# Side-chain swaps in a nanobody against Natronomonas thioredoxin

The starting design is a 117-residue nanobody that sits on Natronomonas thioredoxin mainly through CDR2 and CDR3.

Target sequence: MSVTLKDFYADWCGPCKTQDPILEELAEDYPDVEFDKVDVDSEQDVANEYQVRSLPTLIVENDQGVVERFVGVTQRDDLETALGDAGA

Starting nanobody: QVQLQESGGGLVQAGGSLRLSCKASGIIISLHIMTWYRQAPGKERELVALIYSDGKIFTVDSVKGRFTISRDNVQNTVYLEMNNLKPEDTAVYYCNALDFARKREYWGQGTQVTVSS

From CDR3, L98 rests on target W12, C13 and P15, and F100 on target W12 and the R53–L55 loop. Binder K103 lies against W12 and forms a salt bridge with D41, while E105 hydrogen-bonds to the target's G14 backbone. Framework L47 and CDR2's L50 cover target P15. Further along CDR2, Y52 and K56 hydrogen-bond to the target backbone at V73 and V71 respectively, and F58 leans on target T18, V73 and Q75.

All structures and binding outcomes here are computed, not measured. Each step alters the template, the best design up to that point.

Step 1. Introduced together, I33P and E105M are a predicted improvement for binding. In CDR1, isoleucine grazes target P15, S54 and L55, whereas proline grazes only S54. Methionine replaces the glutamate's hydrogen bond to target G14 with packing, and binder F100 loses contact with target W12. A stiffer CDR1 or an uncharged partner for G14 could help, but neither swap is tested alone. Both enter the template.

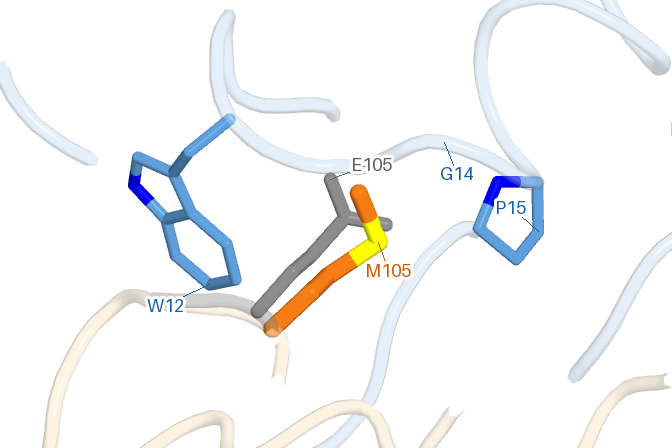
E105M beside target W12, G14 and P15, with the old side chain gray, the new one orange and target residues blue. Here and below, any dashes link polar atoms that lie close in one sampled model; the text follows the consensus of the predictions, so the two can differ.

Step 2. The variant with K56G and D99A behaves in the prediction as a severely compromised binder. In the template, K56 hydrogen-bonds to target T74 and the V71 backbone, while D99 only brushes target W12. The variant cannot be placed reliably. Losing the lysine's bonds seems the likelier cause, though the aspartate might help shape CDR3.

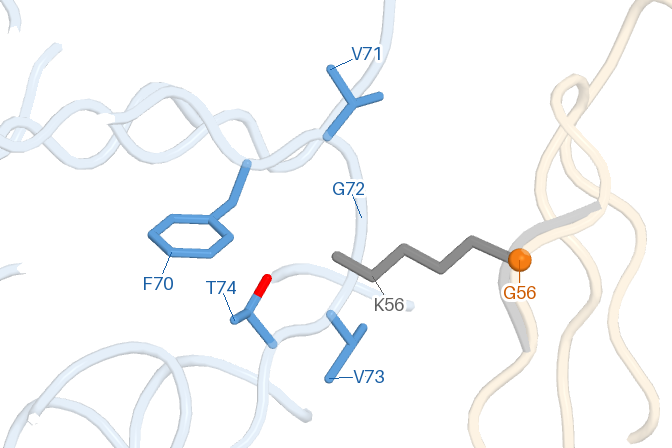
K56G overlaid on the template's pose, near target V71 and T74.

Step 3. If P33E is applied, binding is expected to fall sharply. Where proline hardly reaches target S54, glutamate hydrogen-bonds to it and to the L55 backbone. Those bonds may not repay the cost of taking a carboxylate out of water, and proline stays.

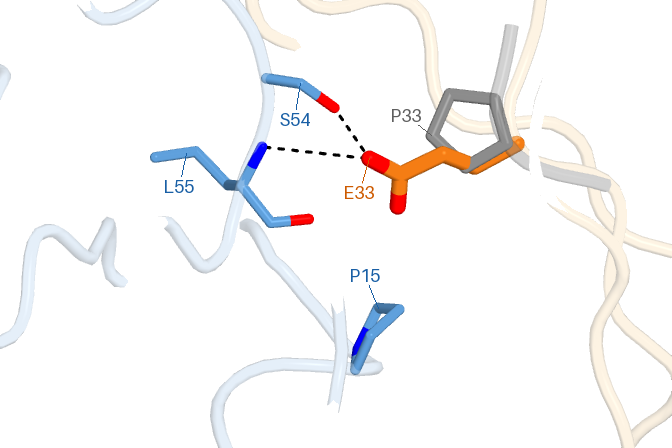
P33E with target P15, S54 and L55.

Step 4. The F58Y variant shows essentially unchanged predicted binding. The ring keeps target T18, V73 and Q75 but lets go of I22. The added hydroxyl appears to offer no advantage, and the template retains phenylalanine.

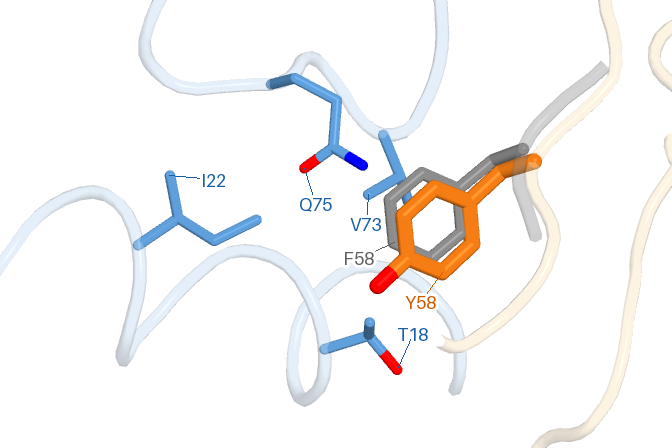
F58Y among target T18, I22, V73 and Q75.

Step 5. In this binder, F100W is a large setback for modelled binding. Phenylalanine lies along target V52, R53, S54 and L55. Tryptophan reaches out to target W12 and V40 but gives up S54, so the bulkier ring may fit the loop less well despite its reach. The swap is dropped.

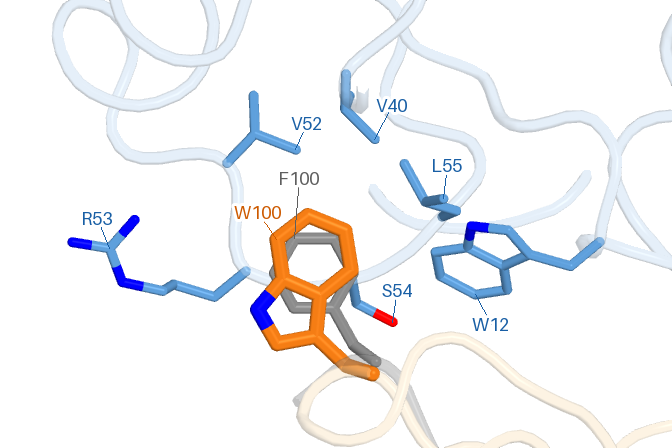
F100W with target W12, V40 and the V52–L55 loop.

Step 6. Variant Y52V comes out as a greatly improved binder in the prediction. Tyrosine lies on target G72 and hydrogen-bonds to the backbone of L55 and V73. Valine merely skims target V71 and G72, while binder L50 gains contact with G72. Glycine leaves the target backbone exposed here, and a smaller side chain plausibly lets CDR2 settle against it, outweighing the lost bonds. Y52V joins the template.

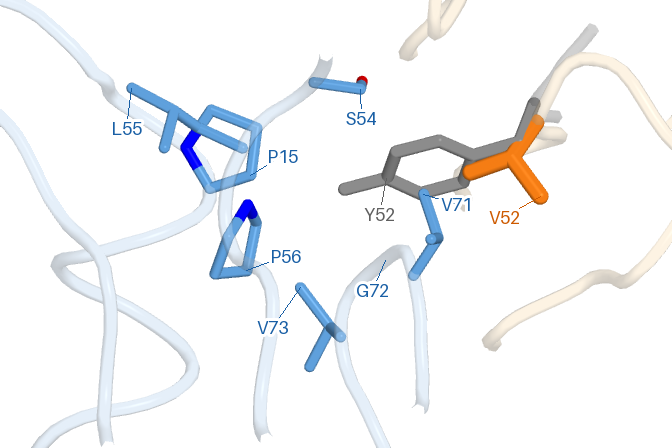
Y52V facing target L55, V71, G72 and V73.

Step 7. With L50Y applied, predicted binding drops steeply. Like leucine, tyrosine covers target G72 and V73, and it adds a hydrogen bond to the V73 backbone. However, binder L47 loses target T18 and binder F58 loses target I22, suggesting that the ring props its neighbors away from that helix. Leucine remains.

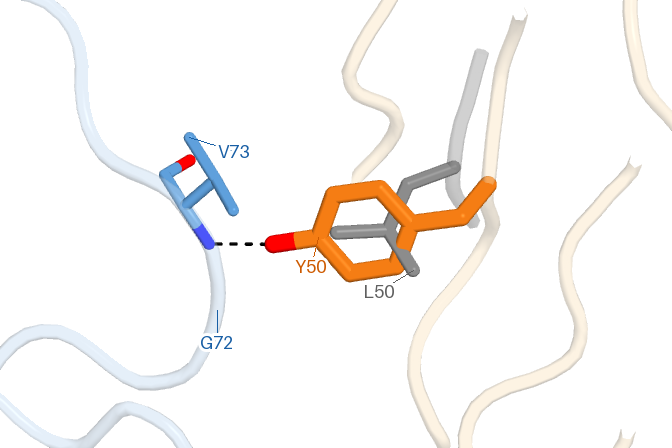
L50Y against target G72 and V73.

Step 8. The variant carrying L50F and R104H shows much poorer computed binding. Phenylalanine keeps target G72 but exchanges V73 for P15, and binder V52 now presses on target V71. Binder position 104 only grazes target W12 with either side chain. Given L50Y, the rigid ring is the natural suspect, although the histidine may contribute. Neither swap is kept.

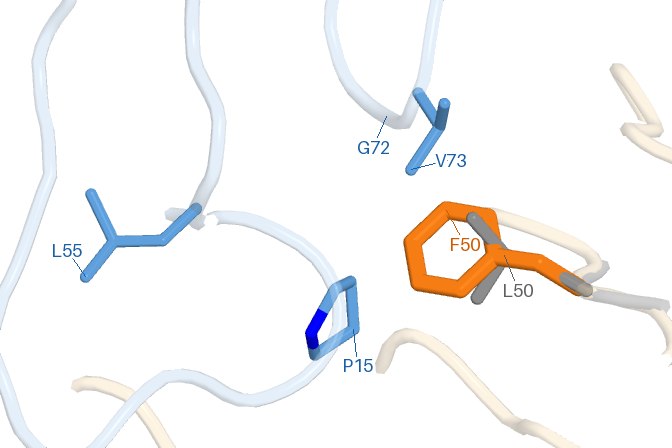
L50F with target P15, L55, G72 and V73.

Step 9. Made together, K103T and R104P are a major setback for predicted binding. No dependable arrangement of the complex emerges. Threonine lacks the length and charge with which K103 lies on target W12 and pairs with D41. R104 has little contact with W12, but proline there could distort CDR3. Either swap might be responsible, and both are discarded.

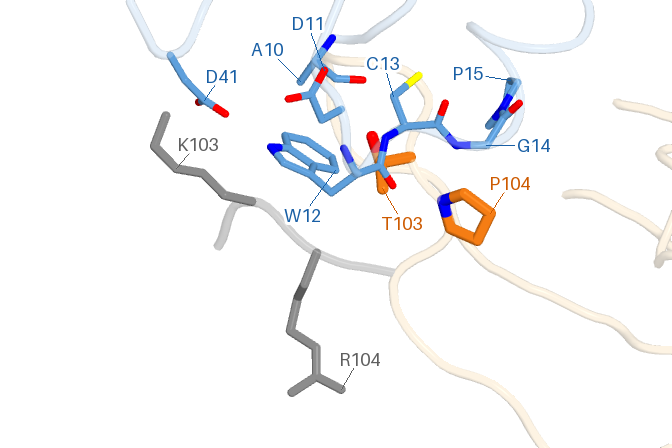
K103T and R104P overlaid on the template's pose, near target W12 and D41.

Step 10. Variant F100W, now on the template containing Y52V, is modelled as a weaker binder. Tryptophan keeps target R53, S54 and L55, gains W12 and loses the target's V52. The nanobody also shifts: its Y37 meets target P15, its E44 meets T18, its L47 moves from those residues to V71, and its L50 leaves G72. The larger ring again seems hard to accommodate, and phenylalanine stays.

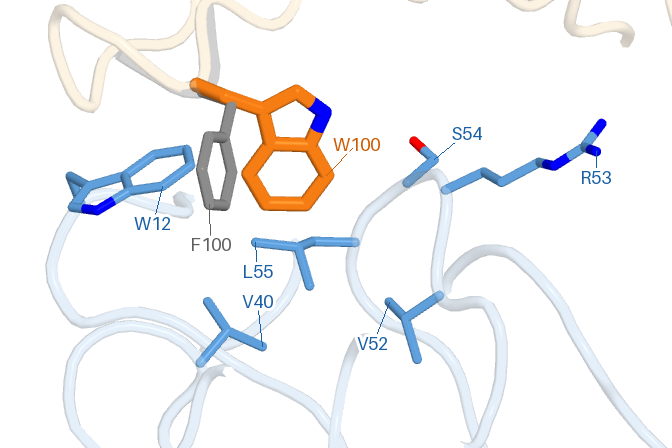
F100W near target W12 and V52–L55, with the template overlaid on the new pose.

Step 11. If L50M is applied, binding is predicted to rise. Methionine preserves leucine's contacts with target G72 and V73 and also reaches P15. Its flexible, unbranched chain probably follows this surface in a way the aromatic rings cannot. L50M is carried forward.

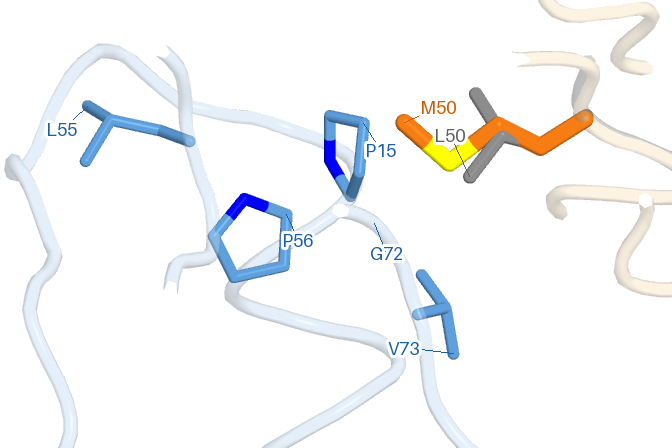
L50M with target P15, G72 and V73.

Step 12. The L98Y variant shows far poorer predicted binding. Leucine nestles against target W12, C13 and P15, whereas the tyrosine variant has no trustworthy placement. This nonpolar patch may lack room for a long ring with a polar tip. The template keeps leucine.

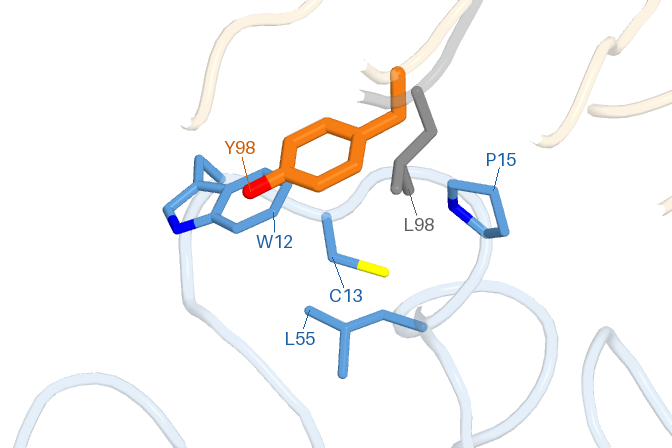
L98Y overlaid on the template's pose, beside target W12, C13 and P15.

Step 13. Introduced into the current template, F58Y is about neutral for computed binding. This time the ring holds target I22, V73 and Q75 and loses T18. The site apparently accepts either aromatic residue, and phenylalanine is retained.

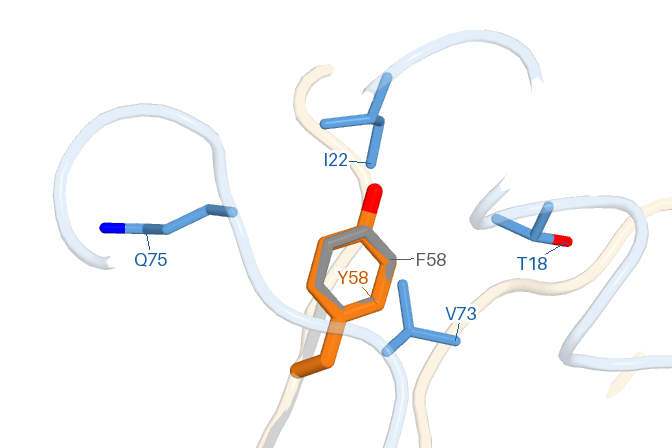
F58Y beside target T18, I22, V73 and Q75.

Step 14. Variant M105R is predicted to be a much weaker binder. Methionine sits on target G14, but with arginine the nanobody's position becomes uncertain. G14 begins a helix, where exposed backbone NH groups tend to disfavor positive charge. That could explain why glutamate and methionine are both accommodated. Methionine stays.

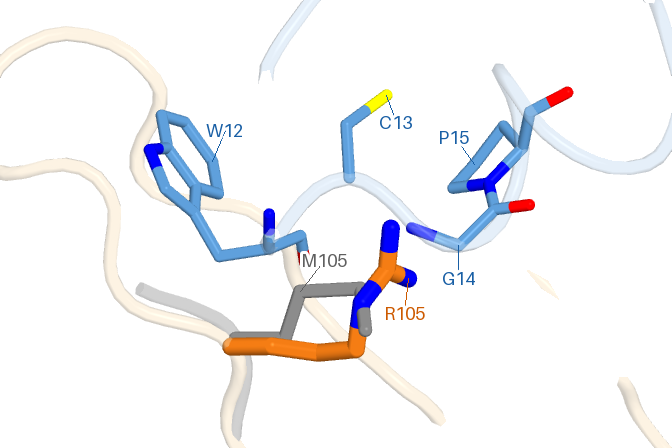
M105R overlaid on the template's pose, near target W12 through P15.

Step 15. With F100D in place, modelled binding goes down sharply. Aspartate touches target S54 and hydrogen-bonds to it and to the L55 backbone, but the ring's packing against target V52, R53 and L55 is gone. As with P33E, an acid seems a poor match for this loop even when it finds bonding partners. The swap is not kept.

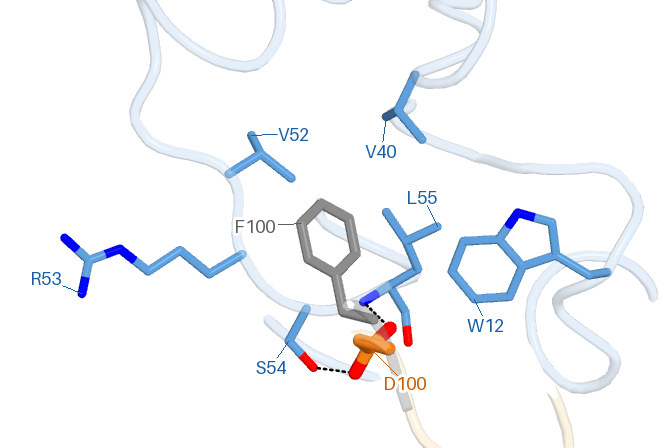
F100D along target V52, R53, S54 and L55.

Step 16. The binder's V52F variant shows much poorer binding in the prediction. Phenylalanine presses on target V71 and G72, which valine only skims, but binder M50 loses G72 and V73. This fits the earlier gain from removing tyrosine: a ring here probably crowds position 50 off the target. Valine remains.

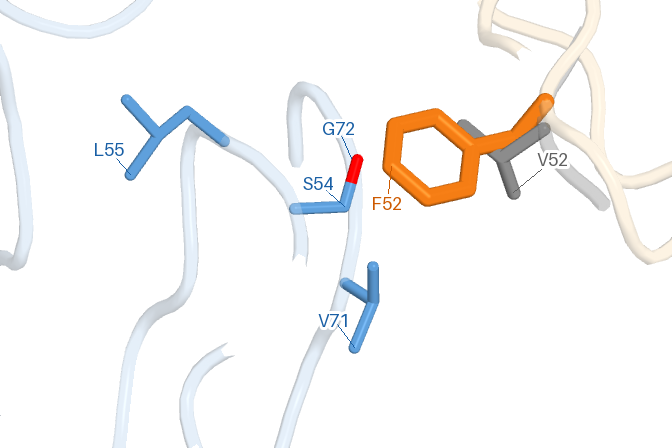
Binder swap V52F with target S54, L55, V71 and G72.

The best design overall carries I33P, L50M, Y52V and E105M. Its interface is modelled with confidence, and it is predicted to bind far better than the starting nanobody.

Final nanobody: QVQLQESGGGLVQAGGSLRLSCKASGIIISLHPMTWYRQAPGKERELVAMIVSDGKIFTVDSVKGRFTISRDNVQNTVYLEMNNLKPEDTAVYYCNALDFARKRMYWGQGTQVTVSS

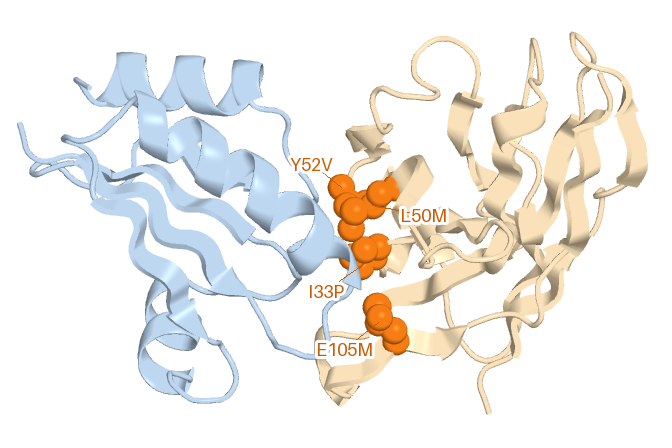
The final complex, with the target pale blue, the binder pale orange and the side chains changed from the start as orange spheres.

Against this thioredoxin, the predictions favor well-fitted nonpolar packing supported by lysines. In CDR3, they favor leucine at 98 on target W12, C13 and P15, phenylalanine at 100 along the target's V52–L55 loop, and methionine over arginine at 105 beside G14. In CDR2, next to framework L47, they favor flexible methionine at 50 spanning target P15, G72 and V73, a small valine at 52, and either phenylalanine or tyrosine at 58. Binder K56, bonded to target V71 and T74, and K103, paired with D41, look worth preserving, although each is replaced only alongside another swap. Binder P33 and M105 likewise earn their gain only as a pair.

The predictions disfavor aromatic rings at binder positions 50, 52 and 98, tryptophan at 100, and acids at 33 or 100. Here, a new hydrogen bond is not expected to help if it buries a charge or displaces a neighbor's packing.